# Mutating a minibinder against a DUF1285 domain-containing protein

The target was a DUF1285 domain-containing protein from Pseudomonadota.

Target sequence: MSSADDLLSLLEKADKDEQGLPPVEQWKPQRHADIDMRIARDGTWFYEGSPIERERMVALFSTILLREGEDFFLITPVEKLRIQVDDAPFVAGEVQQVDGKLVFTTNVGSHVVASAEHPIRVATDPETGEPSPYITVRKNLEALIGRSAFYQLIDWGREEGGRLLVESGGERFELGALEE

Starting binder: MDAEELKEVAEDLIELFRSLGEDEDEEEFEKKAKKILKKLDKVEVDEEGEEKLKKFLRKLLEEMVEFFREKRRRRR

This is the structural model for those sequences.
């Protein structure tokens, strides 16, 4: 178990991560192209079919991700490069509860506090009923919450009106229905 | 003007990144990377957005060089 100082530092890291992003919203590239890059459901990045194993490179690329509807891109000042994303562009494999807040750690080493700006949502497969939990990392980019982290959320959850809810910083997020 | 030079560096970096999937020798890749770094370092910026872009492009170039070196070492 991390010390209280270690856990509080996670909150500070989440703030720093947001402030250090490149200004992609100011870029208005005139060219559009495809690049053979894929983000798998487990968060692995592939370039021309081979995994990119250098974590810092993946983390840098993740800062220039752009989502438009169901399409994903890497954006630069000169080009918008379409990529493939199998599910979500990030994976949140760990969660900690710090001072009443839920702090997720993504596969690129960034930290996200669940909040109104970074909500948790759970999608349910209409055929299988299987839940797929997500957290908004920034804007409309989401992380798929890993199984272990999701079970931890469930353990922290409270039933209200037949629904399982978790709380983070005074915001409530539904994890699913309990009645069946 | 300086914004146009940053765009040129970004374009050069995209082309260099695409060459990582090709059978390029180490000397030619590093020569191209050095040229891009030289061009980038000459760009003078006076806006926060341009400073952030220049910093990002330098970090990306550094990581691409290390990625190429690691890939070549594994194939040796």
């Amino acid at each position: 178990m991390s010390s209280a100082d270690d856990l509080l530092s996670l909150l500070e890291k989440a703030d720093k991560d947001e402030q250090g992003l490149p200004p992609v919203e100011q870029w208005k590239p005139q060219r559009h192209a495809d690049i053979d890059m894929r983000i798998a459901r487990d968060g692995t990045w592939f370039y021309e079919g081979s995994p990119i194993e250098r974590e810092r490179m993946v983390a840098l690329f993740s800062t220039i991700l752009l989502r438009e509807g169901e399409d994903f891109f890497l954006i630069t000042p000169v080009e918008k490069l379409r990529i493939q994303v199998d599910d979500a562009p990030f994976v949140a494999g760990e969660v900690q509860q710090v001072d009443g807040k839920l702090v997720f750690t993504t596969n690129v080493g960034s930290h996200v506090v669940a909040s109104a700006e970074h909500p948790i949502r759970v999608a349910t497969d209409p055929e299988t009923g299987e839940p797929s939990p997500y957290i908004t990392v920034r804007k409309n980019l989401e992380a798929l919450i890993g199984r272990s982290a999701f079970y931890q959320l469930i353990d922290w959850g409270r039933e209200e009106g037949g629904r399982l809810l978790v709380e983070s910083g005074g915001e409530r997020f539904e994890l699913g229905a309990l009645e069946e | 003007m300086d914004a146009e030079e940053l765009k040129e560096v970004a374009e050069d970096l995209i082309e260099l990144f695409r060459s990582l999937g090709e059978d390029e020798d180490e000397e030619e890749f590093e020569k191209k990377a050095k040229k891009i770094l030289k061009k980038l370092d000459k760009v003078e910026v006076d806006e926060e957005g341009e400073e952030k872009l220049k910093k990002f492009l330098r970090k990306l170039l550094e990581e691409m060089v290390e990625f190429f070196r690691e890939k070549r070492r594994r194939r040796r």

Every structure and outcome below was computed, and none was measured.

## Step 1: Phe17→Arg + Phe56→Met + Glu63→Tyr + Glu66→Asp

The complex with this variant was predicted to be far looser than with its parent, the starting binder. The binder's Phe17, in helix 1, had rested against target Ile35, Met37, Tyr47, Met57 and Phe61, and its Glu63, in helix 3, had formed a salt bridge with target Arg54. No reliable binding mode remained. A charge in that hydrophobic patch was plausibly costly, but the four mutations could not be separated.

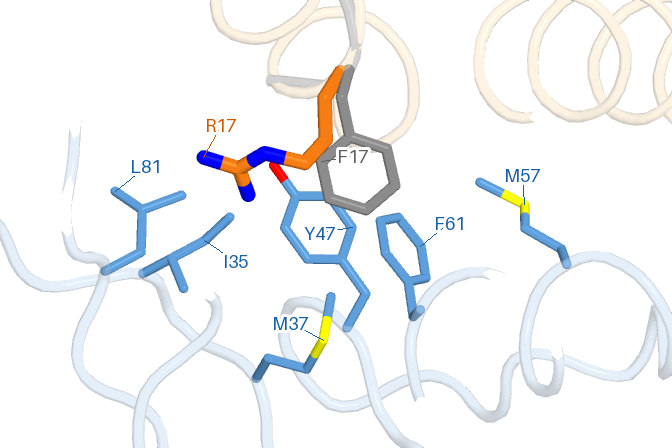
Phe17→Arg overlaid on the parent's pose, with the old side chain gray, the new one orange, and target residues including Ile35, Tyr47 and Phe61 blue. In every panel, a dashed line is a polar contact in that particular model; the text goes by what most predictions agree on, which may be fewer bonds.

## Step 2: Glu11→Phe + Phe17→Gln

The computed verdict on this pair was strongly detrimental. It removed both the salt bridge from binder Glu11 to target Arg31 and the ring at position 17, and the binder could not be placed with confidence. Polar glutamine may have suited the hydrophobic patch poorly, although it was not tested alone.

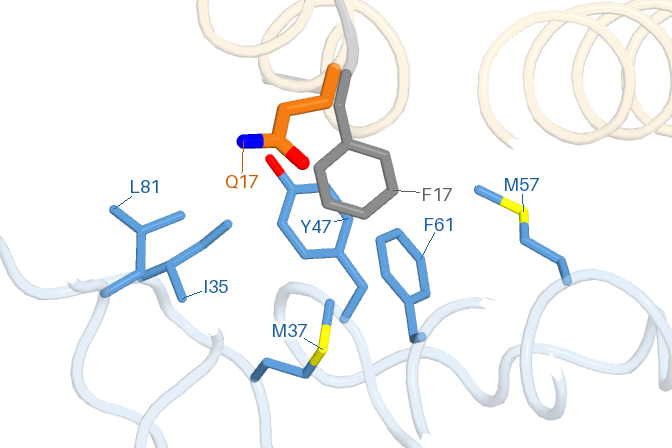
Phe17→Gln overlaid on the parent's pose, among target Ile35, Tyr47 and Phe61.

## Step 3: Glu63→Trp

Glu63→Trp gave a far looser predicted binder than the parent. The glutamate had paired with target Arg54 while lying against target Arg56, Met57 and Leu60. A bulky, neutral indole probably matched neither the space nor the charge there, and no dependable pose emerged.

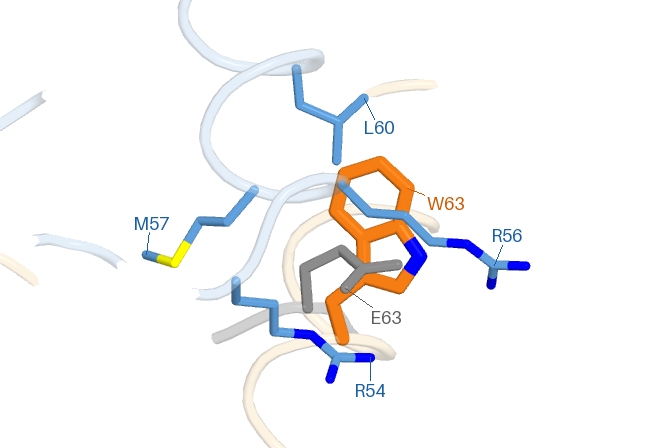
Glu63→Trp overlaid on the parent's pose, beside target Arg54, Arg56, Met57 and Leu60.

## Step 4: Glu70→Arg

The Glu70→Arg variant was modelled to bind less tightly than the parent. Further along helix 3, Glu70 had also formed a salt bridge with target Arg54. Reversing the charge presumably turned attraction into repulsion, though the new pose was too uncertain to show it.

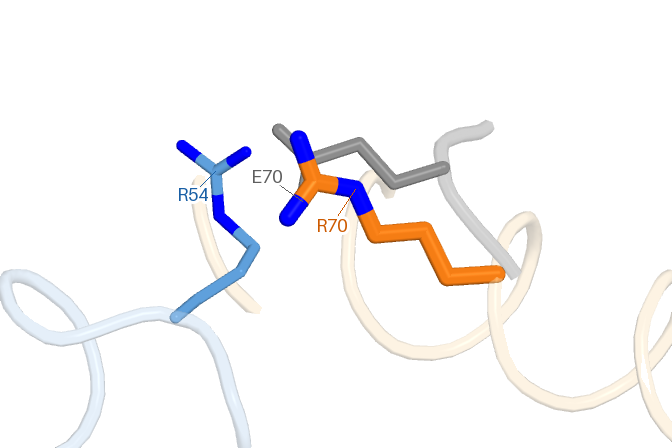
Glu70→Arg beside target Arg54.

## Step 5: Phe17→Tyr + Glu63→Leu

Prediction rated these mutations highly detrimental. Tyrosine added a hydroxyl to a ring surrounded by largely nonpolar target residues, while leucine gave up the salt bridge to target Arg54. Either could have explained why the binder's placement became uncertain.

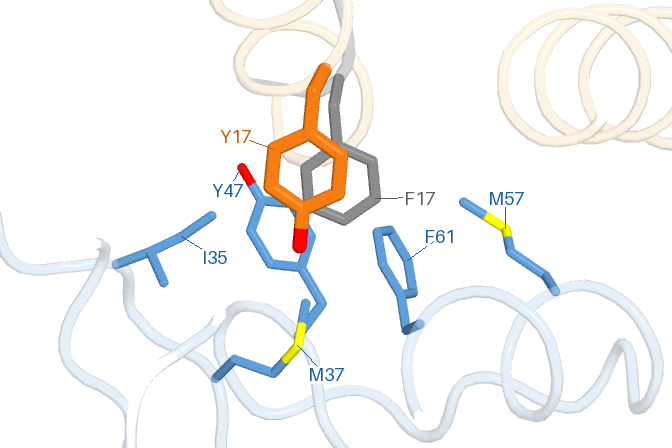
Phe17→Tyr overlaid on the parent's pose, among target Met37, Tyr47 and Phe61.

## Step 6: Glu11→Pro

With Glu11→Pro, the expected binding was much weaker than the parent's. Proline could not pair with target Arg31, and no credible pose was found. The likelier cause was distortion of helix 1, since proline lacks the amide hydrogen needed for helical hydrogen bonding.

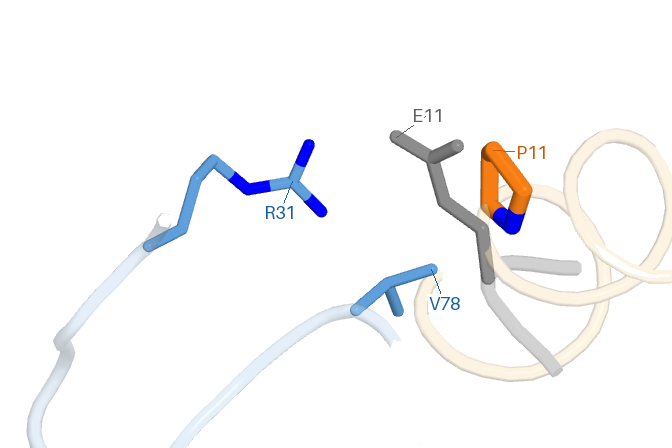
Glu11→Pro overlaid on the parent's pose, near target Arg31 and Val78.

## Step 7: Gly21→Pro

The Gly21→Pro complex was predicted to be tighter, and this variant became the parent. Gly21, in the loop after helix 1, had only grazed target Tyr47 and Glu48, whereas the proline ring lay against both and may also have stiffened the loop. Elsewhere, binder Met64 gained contact with target Met57, and binder Arg18 lost its backbone hydrogen bond to target Tyr47.

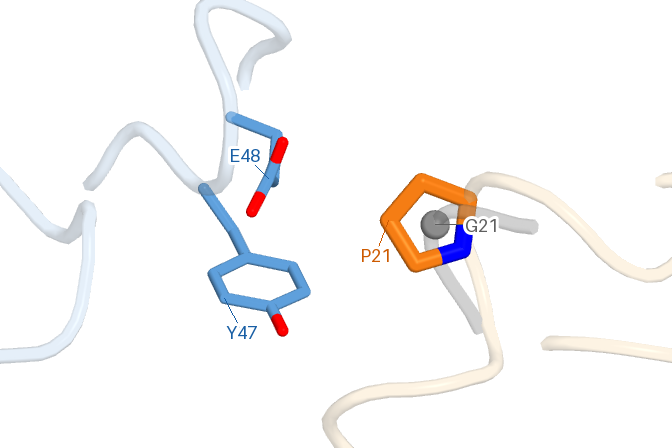
Gly21→Pro beside target Tyr47 and Glu48.

## Step 8: Ile14→Leu

The computed effect of Ile14→Leu was detrimental. In helix 1, Ile14 had brushed target Thr76, Val78 and Glu79. Leucine settled against target Leu81, but binder Arg18 lost a hydrogen bond to the backbone of target Asp34. Moving the side-chain branch may have disturbed the neighbouring fit.

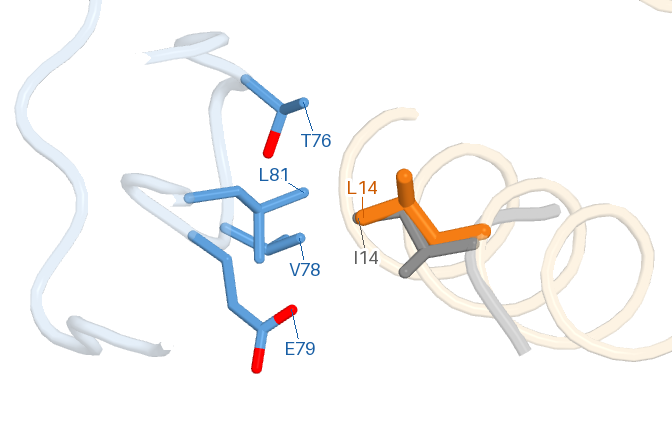
Ile14→Leu near target Thr76, Val78, Glu79 and Leu81.

## Step 9: Ile14→Pro + Lys31→His + Glu47→Asp + Met64→Phe

These mutations produced a far looser predicted binder than the parent, with no trustworthy pose. Binder Lys31 and Glu47 had made no lasting target contact. Suspicion therefore fell on the proline within helix 1, or on the larger ring replacing Met64 against target Met57, though neither was isolated.

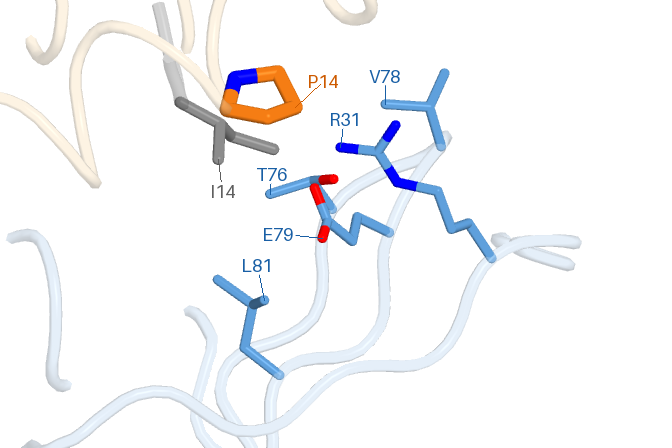
Ile14→Pro near target Arg31, Thr76 and Leu81.

## Step 10: Lys59→Asp

The Lys59→Asp variant was modelled to bind more tightly than the parent and was carried forward. In helix 3, lysine had simply leaned on target Leu60. Aspartate kept that contact and added a salt bridge to target Arg56, suggesting that this arginine-bearing helix favored an acidic partner.

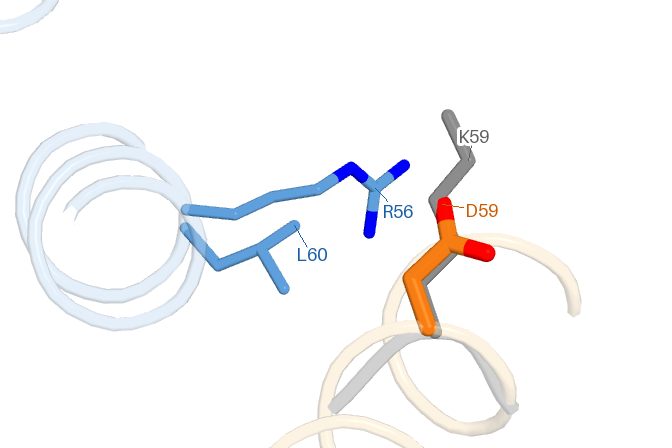
Lys59→Asp beside target Arg56 and Leu60.

## Step 11: Glu26→Gln

Glu26→Gln was essentially inconsequential in the prediction and was not kept. Neither side chain at this helix 2 position made persistent contact with the target.

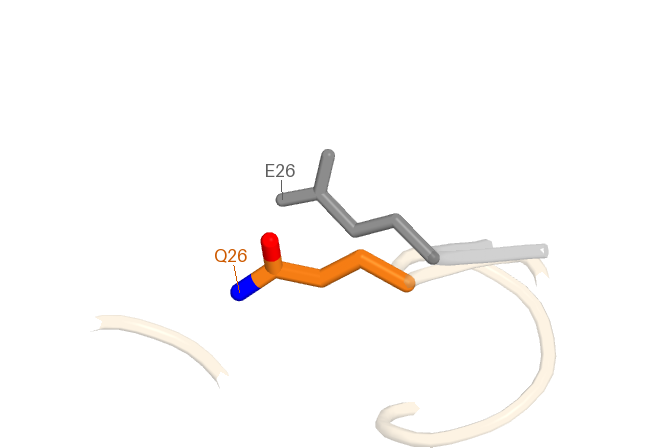
Glu26→Gln, with no target residue close enough to draw.

## Step 12: Phe17→Leu + Leu40→Val

This pair yielded a tighter predicted binder, which became the parent. Binder Leu17 retained packing with target Ile35 and Phe61, gave up that with Met37 and Tyr47, and made a backbone hydrogen bond to Tyr47. A smaller hydrophobic residue apparently sufficed. Binder Glu66 also lost contact with target Arg54. Position 40, in helix 2, stayed off the interface, but an indirect contribution could not be excluded.

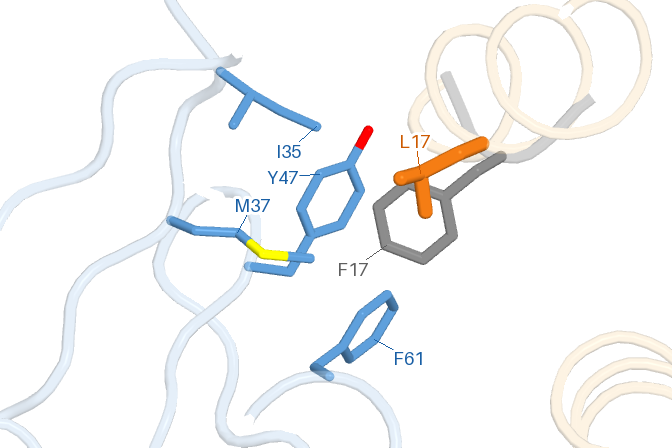
Phe17→Leu among target Ile35, Met37, Tyr47 and Phe61.

## Step 13: Glu11→Met + Leu20→Glu + Asp41→Glu + Glu70→Asp

The complex was computed to be tighter than the parent's, and all four mutations were kept. Binder Met11 still touched target Val78 but surrendered the salt bridge to Arg31, which thus seemed dispensable. Asp70 preserved the pairing with target Arg54. In the binder's loop, Glu20 merely skimmed target Glu48, where leucine had rested on Tyr47, and position 41 remained without steady contact.

Binder Ile14, Arg18 and Met64 gained packing with target Leu81, Ala33 and Met57, respectively. Meanwhile Arg18 lost a salt bridge to target Glu79, and binder Phe67 left target Arg54. No single mutation could be credited.

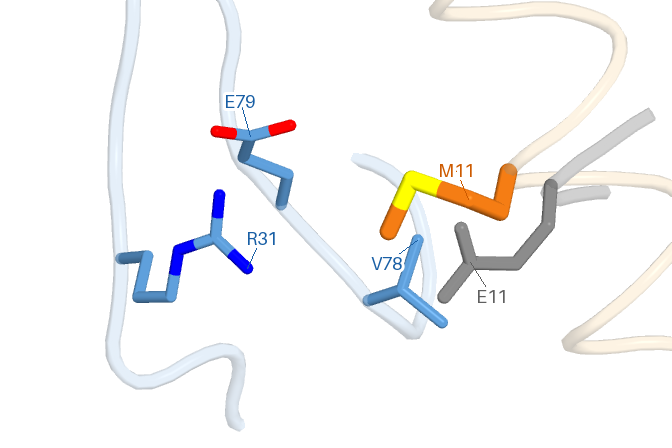
Glu11→Met near target Arg31, Val78 and Glu79.

## Step 14: Leu60→Tyr

The predicted verdict on Leu60→Tyr was severely detrimental. The binder's Leu60, in helix 3, had nestled against the target's own Leu60 and Phe61. Tyrosine was probably too large or too polar for that spot, and no convincing pose survived.

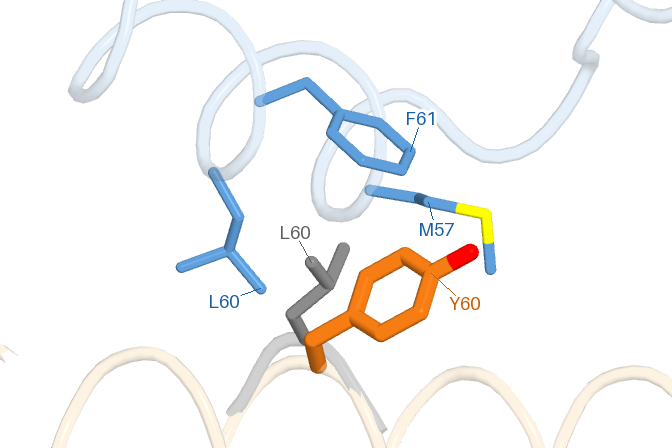
Binder Leu60→Tyr beside target Met57, Leu60 and Phe61.

## Step 15: Ile14→Leu + Phe67→His

The resulting binder was expected to be far looser than the parent, and its placement was uncertain. Ile14 had contacted target Thr76 and Leu81, while Phe67, in helix 3, had covered target Tyr47, Ile52 and Met57. The more polar histidine may have covered that surface poorly, but its share of the loss was unknown.

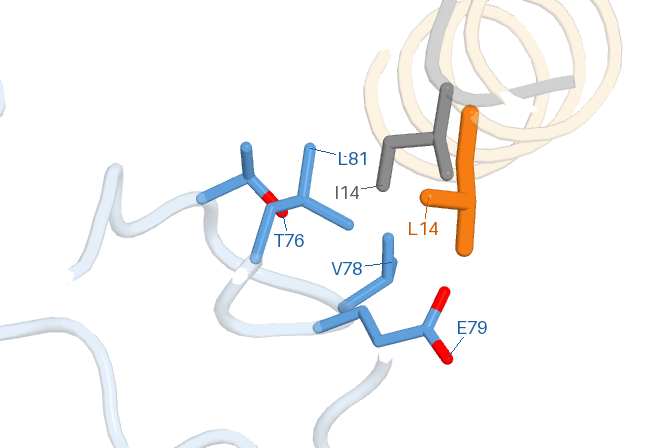
Ile14→Leu overlaid on the parent's pose, near target Thr76 and Leu81.

## Step 16: Ile14→Leu

Alone in this newer parent, Ile14→Leu was predicted to loosen the complex greatly. Packing on target Thr76 and Leu81 dwindled to glancing contact. Binder Arg18 traded its contacts with target Ala33 and the Asp34 backbone for a salt bridge to Glu79. Binder Pro21 left target Glu48, while the like-charged binder Glu20 lay close to it. As in step 8, losing the Asp34 hydrogen bond accompanied the decline, suggesting that isoleucine's shape helped seat helix 1.

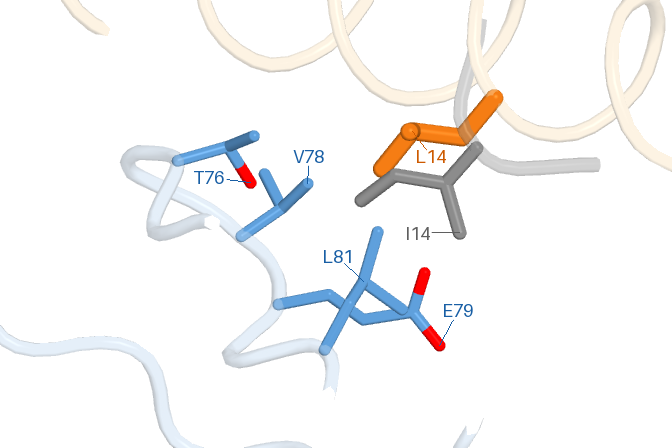
Ile14→Leu among target Thr76, Val78, Glu79 and Leu81.

## Step 17: Lys7→Trp + Ser19→Tyr + Phe56→Tyr + Glu63→Trp

This set was computed to be strongly detrimental and gave no reliable pose. Binder Lys7 had lain on target Pro77 and Val78, Ser19 had grazed target Tyr47 and Glu48, and Phe56 had met target Pro22, Leu60 and Ile64. Glu63→Trp again removed a salt bridge to target Arg54 and, judging from step 3, might have sufficed to cause the loss.

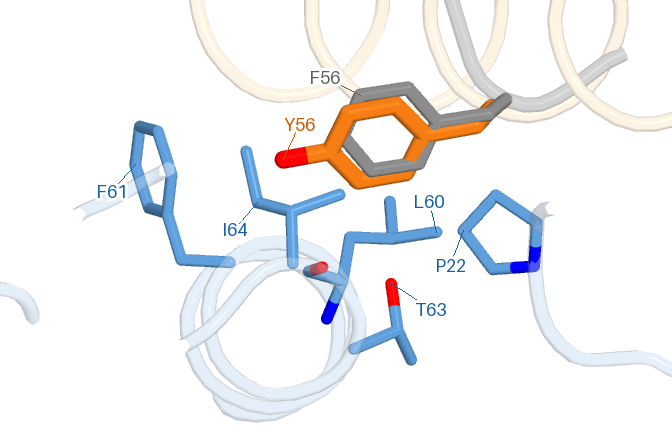
Phe56→Tyr overlaid on the parent's pose, near target Pro22, Leu60 and Ile64.

## Step 18: Glu20→Leu + Lys52→Ile + Phe56→Tyr + Phe67→Tyr

Together these made a much looser predicted binder than the parent. Binder Leu20, like glutamate, only skimmed target Glu48. In helix 3, Ile52 lost lysine's hydrogen bond to the backbone of target Gln19 and its firm contact with Pro23. Tyr56 kept its packing and added a hydrogen bond to the backbone of target Leu60, whereas Tyr67 lost target Ile52.

Binder Arg18 shifted from target Ala33 and Asp34 toward Glu79 and the like-charged Arg31, and binder Pro21 left target Glu48. The losses apparently outweighed the gains, with no one mutation identifiable as the cause.

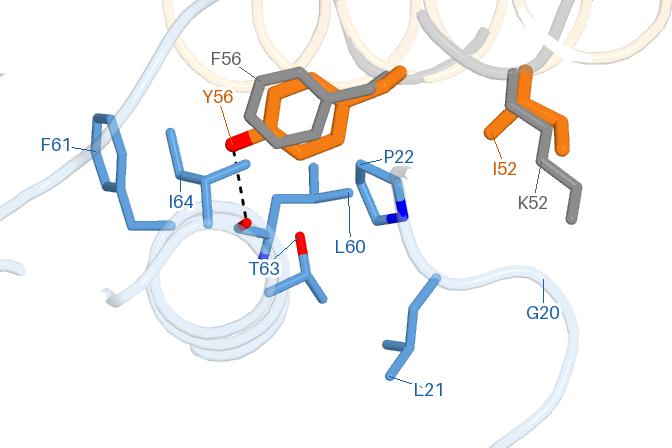
Phe56→Tyr and Lys52→Ile near target Gly20, Leu21, Pro22, Leu60 and Ile64.

## The resulting design

The best design came from step 13 and was predicted to bind far better than the start. It carried Glu11→Met + Phe17→Leu + Leu20→Glu + Gly21→Pro + Leu40→Val + Asp41→Glu + Lys59→Asp + Glu70→Asp.

Final binder: MDAEELKEVAMDLIELLRSEPEDEDEEEFEKKAKKILKKVEKVEVDEEGEEKLKKFLRDLLEEMVEFFRDKRRRRR

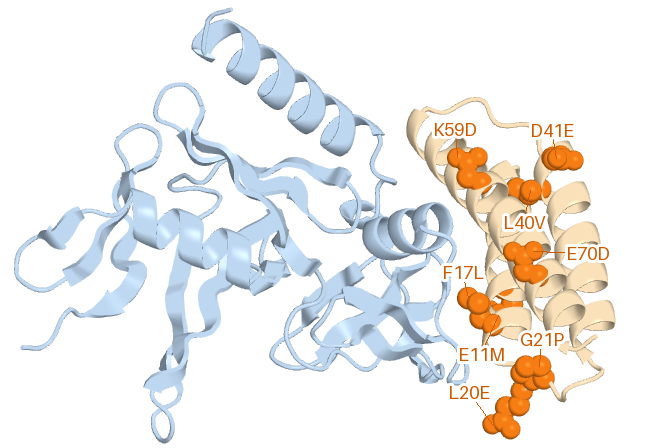
The final complex, with the target pale blue, the binder pale orange and the mutated side chains as orange spheres.

## What the target wants from a binder

The predictions favored a closely fitted hydrophobic centre: binder Ile14 against target Thr76 and Leu81, Leu17 against target Tyr47 and Phe61, Phe56 and Leu60 around target Leu60, and Phe67 over target Tyr47, Ile52 and Met57. Alongside it they favored acids, with binder positions 59, 63 and 70 pairing with target Arg56 or Arg54. Proline suited loop position 21, and the best model had binder Arg18 and Lys52 hydrogen bonding to the target backbone.

They disfavored proline inside helix 1, leucine at 14, large aromatics at 60 or 63, and a positive charge at 70. Polar groups at 17 and 67 also appeared worth avoiding, although that evidence came only from combined mutations.